# Designing a minibinder for a LacI family regulator

The target was a LacI family DNA-binding transcriptional regulator from Desulfobulbales.

Target sequence: MSDFWLEILRRQAEANGRSTVARELGVSASTISLVLADKYPAATDSIEARVMAIYGRDGLIHCPELGEVTPATCVACWERAHKIGVRCGNPATIRLHKACMKCDLRK

Starting binder sequence: SVAELSEEEYQELMRDLREIFREHMGHRPSEEEVDRLLRKQIALVYYAPYLRAPEGDYTDEDVRREARELLRDYLRLNQ

Backbone model:
Amino acid sequence: MSDFWLEILRRQAEANGRSTVARELGVSASTISLVLADKYPAATDSIEARVMAIYGRDGLIHCPELGEVTPATCVACWERAHKIGVRCGNPATIRLHKACMKCDLRK
Amino acid sequence: SVAELSEEEYQELMRDLREIFREHMGHRPSEEEVDRLLRKQIALVYYAPYLRAPEGDYTDEDVRREARELLRDYLRLNQ
């Protein structure tokens, strides 16, 4: 299952370059390259925490229903949709939950 | 794992680990600290550049430089 923090990292590296991202995260470009290639052989918990702390609010995701949202907002909506489903009362919420349940970003 | 290293590979890792630990932490590591780091797959991180297929003009010195950078990163990430 794809990790959301990796999508954020990938987008930052594509936008600003791996050297810039490495400097901002306090690691070498080699570490970033291994992580993005799914070749980093150790736990990534600390790298994930840094990505979310530094880019979590600025790495906006385009949501077809909500527009540009933070990764935190996207995760919260996805989790609610999968927990509650489409039984919720108002039409906009039902449409959002249906979209989240089919969303490719969270696979 | 560390258990699969040759003696030369182990000594190279230990030299770089002790040197870089001192640079990062300001003191030499105790034997207990070394043992803890070895259990956390640090050898896999250190040797990741050596396990990649060789490309172009990549020299042994380039590989060791990358290995040392990955080791520094590991210590920063796990402090």

All structures and binding effects described here were predicted by computation, not measured in experiments.

## Design 1: A48→E

The mutation A48→E, in binder helix 2, decreased predicted affinity relative to the starting sequence, which remained the reference (the best design so far). A48 had only grazed target L34 and P41, and with glutamate the binder could not be placed reliably. A larger, charged side chain was probably hard to accommodate beside these nonpolar residues.

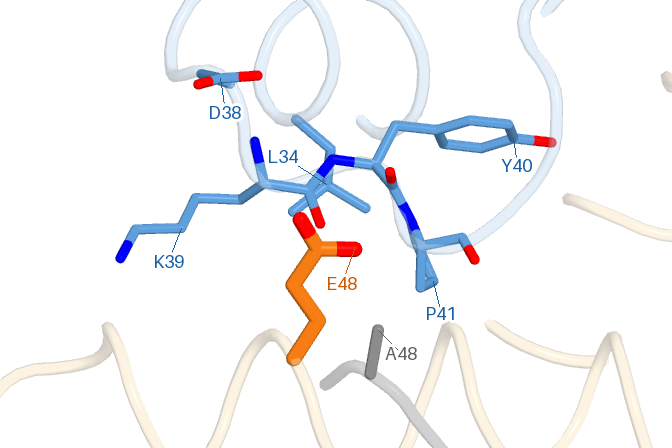
A48→E overlaid on the earlier pose, with the old side chain in gray, the new one in orange, and target L34, D38, K39, Y40 and P41 in blue. Only one of the repeated predictions is pictured each time, with dashes for its possible hydrogen bonds; the discussion ignores those that don't recur across predictions.

## Design 2: V45→Y

V45→Y, also in helix 2, was disfavored by the calculation. Valine had rested against target Y40 and P41, whereas the tyrosine variant had no dependable binding geometry. The ring may have been too bulky for that space.

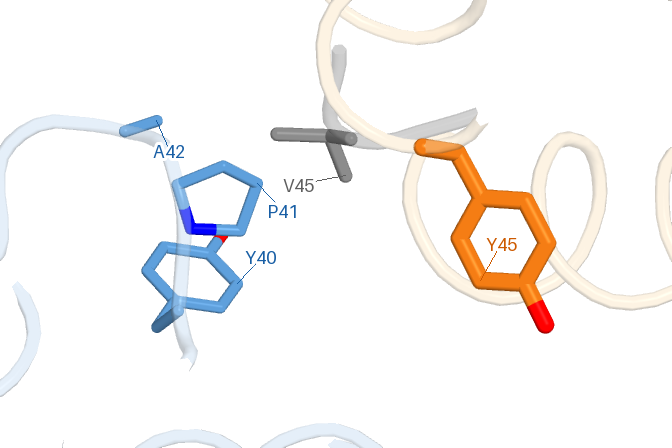
V45→Y overlaid on the earlier pose, beside target Y40, P41 and A42.

## Design 3: Y74→K

With Y74→K in helix 3, the design was predicted to bind worse. Tyrosine had covered target A42, and the complex became uncertain without it. A flexible, charged lysine was probably a poor substitute for a broad ring against alanine's methyl group.

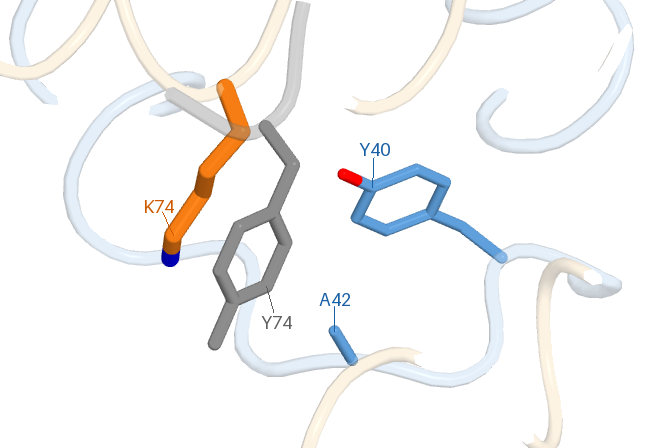
Y74→K overlaid on the earlier pose, near target Y40 and A42.

## Design 4: V45→M

Predicted affinity decreased with V45→M in helix 2. No reliable arrangement replaced valine's packing against target Y40 and P41. Since flexible methionine and rigid tyrosine were both disfavored, this position seemed to prefer a compact side chain in the starting pose.

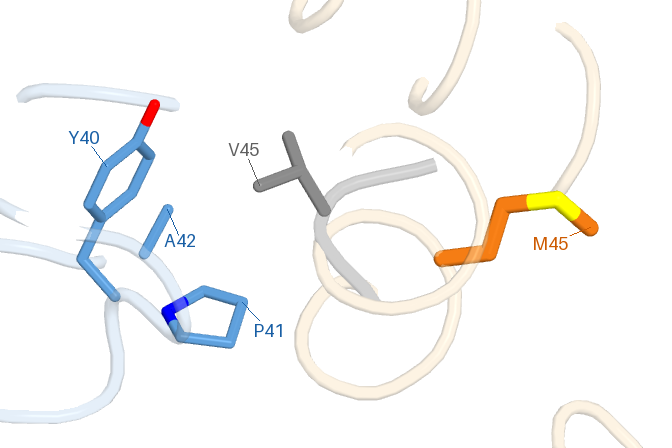
V45→M overlaid on the earlier pose, beside target Y40, P41 and A42.

## Design 5: L51→D

L51→D, in helix 2, increased predicted affinity, and this design became the reference. Neither leucine nor aspartate touched the target consistently, so the contacts did not explain the gain.

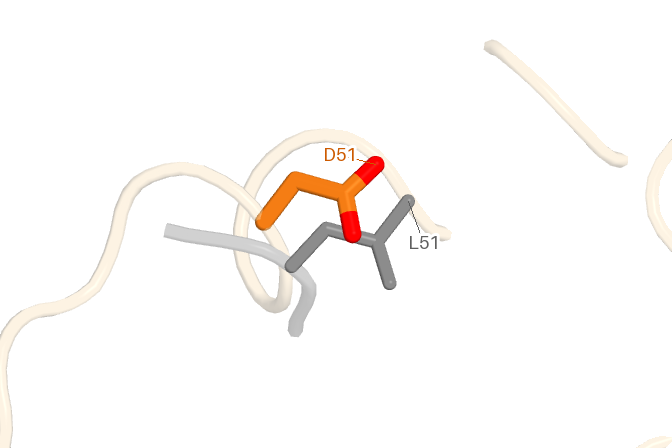
L51→D, with no target residue near enough to be drawn.

## Design 6: E69→P, D73→H and R76→M

The helix 3 mutations E69→P, D73→H and R76→M were strongly disfavored and were not kept. In the reference, binder E69 had hydrogen-bonded to target S30, binder D73 to target S28 and T31, and the backbone of binder R76 to target R50. The variant's placement was unresolved. Proline may have distorted the helix, and histidine may have lost aspartate's hydrogen bonds, but these effects could not be separated.

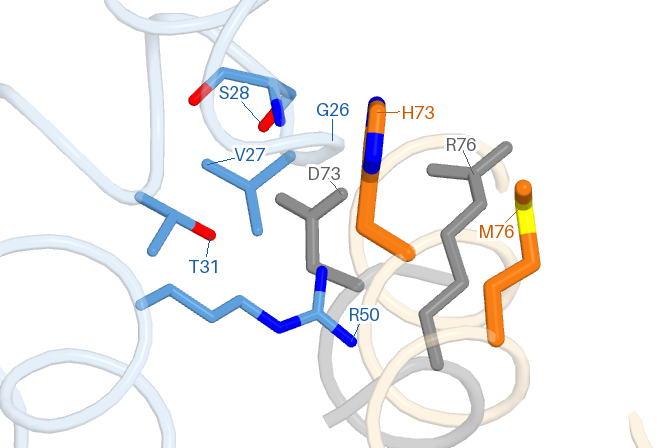
D73→H and R76→M overlaid on the earlier pose, with target G26, V27, S28, T31 and R50.

## Design 7: R52→L, P54→D and L70→F

Combining R52→L in helix 2, P54→D in the following loop and L70→F in helix 3 gave a design predicted to bind better, and it became the reference. F70 retained leucine's contacts with target S30, T31 and L34 and also reached Y40 and P41. Binder position 52 switched from target L34 to R18, while binder D54 brushed target G17 and R18, where proline had made no steady contact.

The pose also shifted. Binder L44 gained packing against target L34, and binder A48 against target S30 and L34. Meanwhile, binder Q41 left target A42, and binder V45 left target Y40 and P41. The phenyl ring's wider coverage plausibly helped, although no mutation could be credited individually.

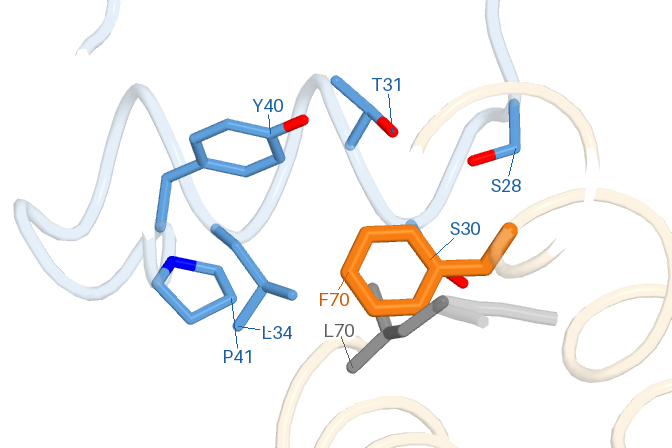
L70→F among target S28, S30, T31, L34, Y40 and P41.

## Design 8: E66→Y, E69→A and L77→V

Predicted affinity fell sharply with E66→Y, E69→A and L77→V in helix 3. Binder E66 had hydrogen-bonded to target A29 and S30, binder E69 had skimmed target S28, and binder L77 had packed against target I47. No trustworthy complex emerged for the variant. Losing the carboxylate at position 66 or the nonpolar reach at position 77 could have contributed.

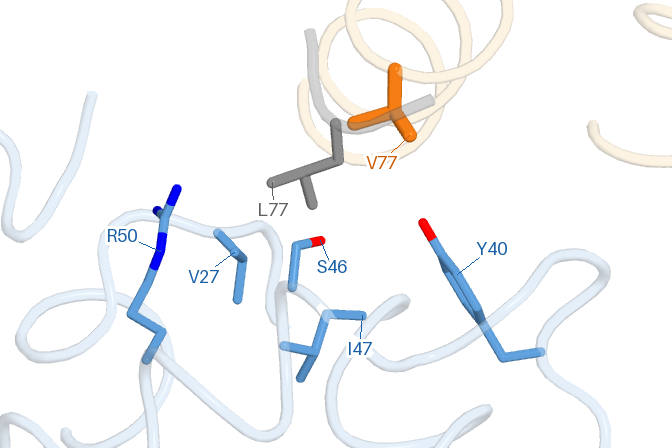
L77→V overlaid on the earlier pose, with target V27, Y40, S46, I47 and R50.

## Design 9: E55→D and N78→R

The calculation strongly disfavored the loop mutations E55→D and N78→R. Binder E55 had formed a salt bridge with target R18, and binder N78 a hydrogen bond with target Y40; afterward, the binding mode was unclear. Aspartate kept the charge but may have been too short, while arginine may not have fitted in asparagine's place.

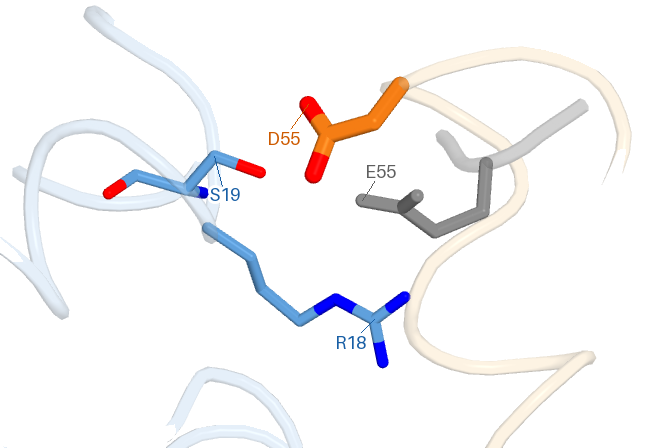
E55→D overlaid on the earlier pose, near target R18 and S19.

## Design 10: Y47→W

Y47→W, in helix 2, decreased predicted affinity, leaving the reference unchanged. Tyrosine had leaned on target K39, and tryptophan reached S33, L34 and A37 as well. Binder D51 gained a hydrogen bond to target S33, and binder D73 and Y74 gained packing against target S28 and Y40, respectively. These added contacts did not explain the loss: a more extensive interface was not automatically a better one.

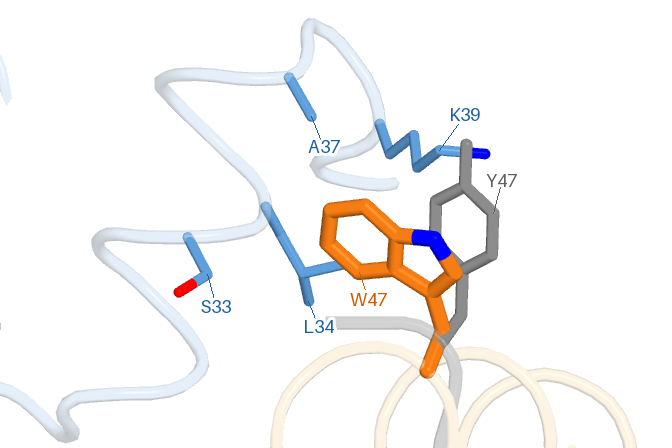
Y47→W beside target S33, L34, A37 and K39.

## Design 11: Q41→F

The design carrying Q41→F in helix 2 was predicted to bind much worse. Glutamine had no persistent target contact in the reference, yet phenylalanine left the binder without a well-defined pose. Direct contacts offered no explanation.

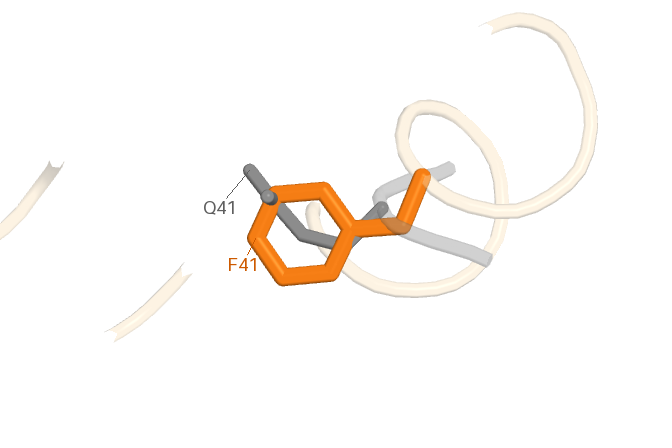
Q41→F, with no target residue close enough to appear.

## Design 12: D51→N, E66→V and R76→E

D51→N in helix 2, together with E66→V and R76→E in helix 3, greatly decreased predicted affinity. Binder D51 had lacked a steady partner, but binder E66 had hydrogen-bonded to target A29 and S30. Binder R76 had bonded to the backbone of target G26 and lain against K107, close to the like-charged target R50.

The variant could not be positioned with confidence. Reversing the charge at position 76 might have relieved repulsion, but lost hydrogen bonds may have outweighed any such benefit.

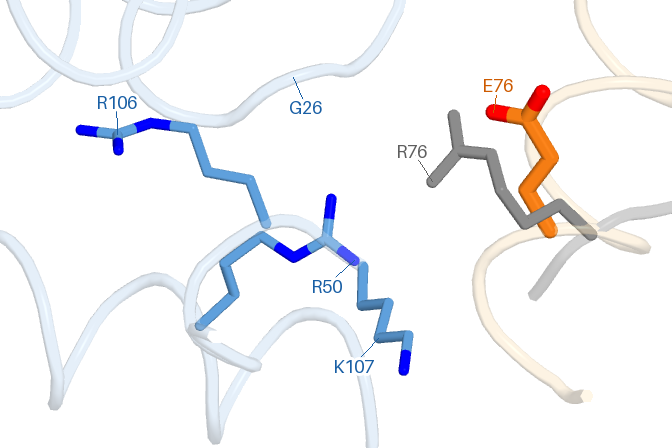
R76→E with target G26, R50, R106 and K107.

## Design 13: P49→M

P49→M, in helix 2, was favored by the calculation and entered the reference. Proline had lightly touched target R18, and methionine made similarly faint contact with target S30. Elsewhere, binder D51 gained a hydrogen bond to target S33, and binder E66 gained packing against target S30. Because proline lacks the backbone NH used in helical hydrogen bonding, its removal may have helped indirectly by letting the helix settle.

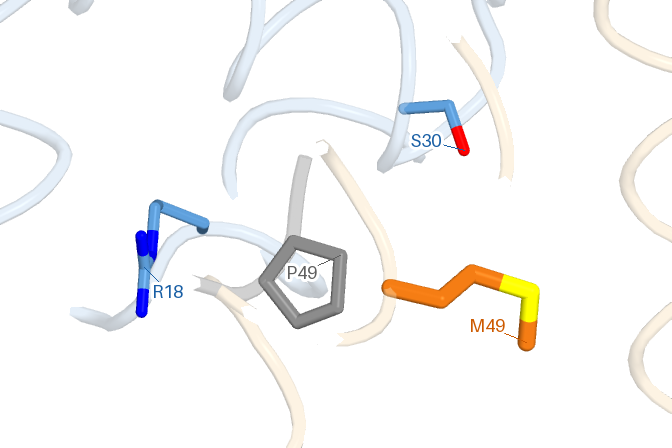
P49→M near target R18 and S30.

## Design 14: E66→T, E69→L and Y74→W

With E66→T, E69→L and Y74→W in helix 3, the design was predicted to bind far worse. Binder E66 had hydrogen-bonded to target A29 and S30, binder E69 had grazed target S28, and binder Y74 had covered target P41 and A42. The new contacts could not be assigned reliably. Threonine may have been too short or tryptophan too large, but neither was tested alone.

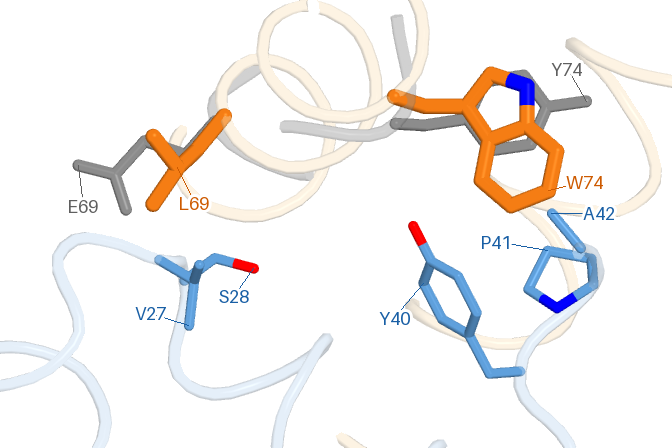
Y74→W and E69→L overlaid on the earlier pose, with target V27, S28, Y40, P41 and A42.

## Design 15: L44→S and Y47→R

L44→S and Y47→R, both in helix 2, brought a large decrease in predicted affinity. Leucine had packed against target L34 and P41, and tyrosine against target L34, A37 and K39. The variant had no convincing pose. Small, polar serine probably gave up hydrophobic packing, and arginine may have been repelled by target K39.

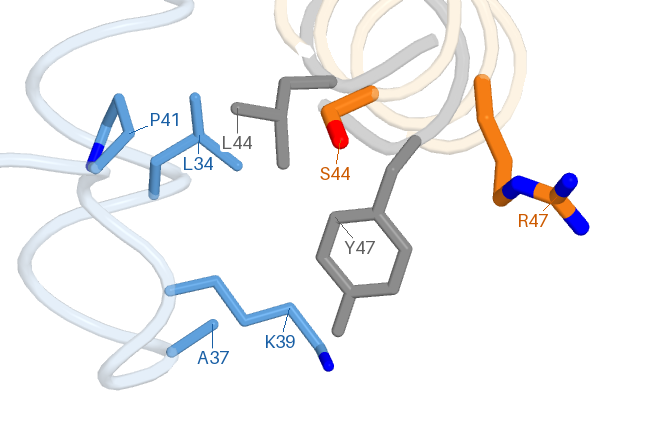
L44→S and Y47→R overlaid on the earlier pose, with target L34, A37, K39 and P41.

## Design 16: Y47→W and E69→D

Pairing Y47→W in helix 2 with E69→D in helix 3 increased predicted affinity, and both mutations were kept. Tryptophan met target L34, A37 and K39, as tyrosine had, and aspartate, like glutamate, only brushed target S28. Binder E66 lost its hydrogen bond to the backbone of target A29, so the contacts did not account for the gain.

Y47→W alone had been disfavored in design 10. The reversal could have reflected E69→D, the intervening P49→M, or both, and did not establish that tryptophan itself helped.

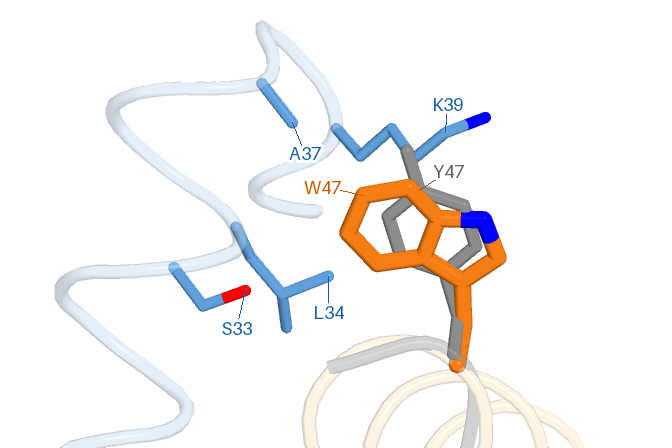
Y47→W next to target S33, L34, A37 and K39.

## The resulting binder

Design 16 was the best overall and was predicted to bind far better than the start, with a confidently modelled interface. It carried Y47→W, P49→M, L51→D, R52→L, P54→D, E69→D and L70→F.

Final sequence: SVAELSEEEYQELMRDLREIFREHMGHRPSEEEVDRLLRKQIALVYWAMYDLADEGDYTDEDVRREARDFLRDYLRLNQ

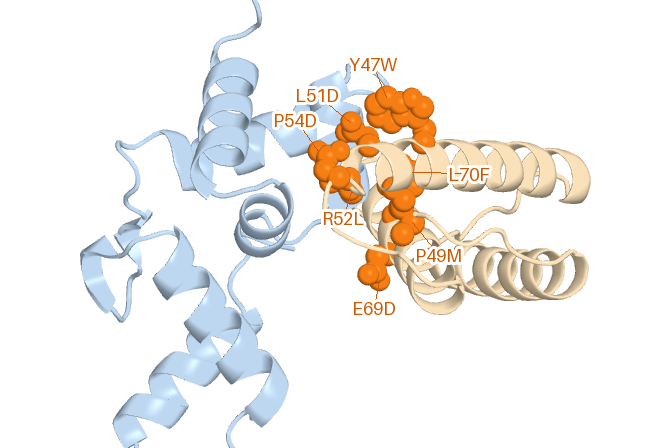
The whole final complex, with the target in pale blue, the binder in pale orange and side chains that differ from the start as orange spheres.

## What the predictions favored for this target

The predictions favored nonpolar coverage around target L34 and P41, supplied by leucine at binder position 44, a small alanine at 48 and phenylalanine at 70. Aromatic rings at binder positions 47 and 74 extended this surface to target K39 and A42, respectively, while binder L52 lay against target R18, A29 and S33.

The favored polar contacts came largely from carboxylates: binder E66 with target S30, binder D73 with target S28 and T31, and binder D51 with target S33 and, through a salt bridge, R18. Near the binder's C-terminus, R76, L77 and N78 engaged the target's G26 backbone, S46 and I47, and Y40, respectively. Many of these positions were changed only in combination, so their individual importance remained an inference.

The calculation disfavored charged residues at binder positions 48 and 74, larger side chains at 45 in the starting pose, phenylalanine at 41, and every combination that removed E66, D73 or L44. It also preferred methionine to proline at position 49, suggesting that a regular helix mattered alongside the contacts themselves.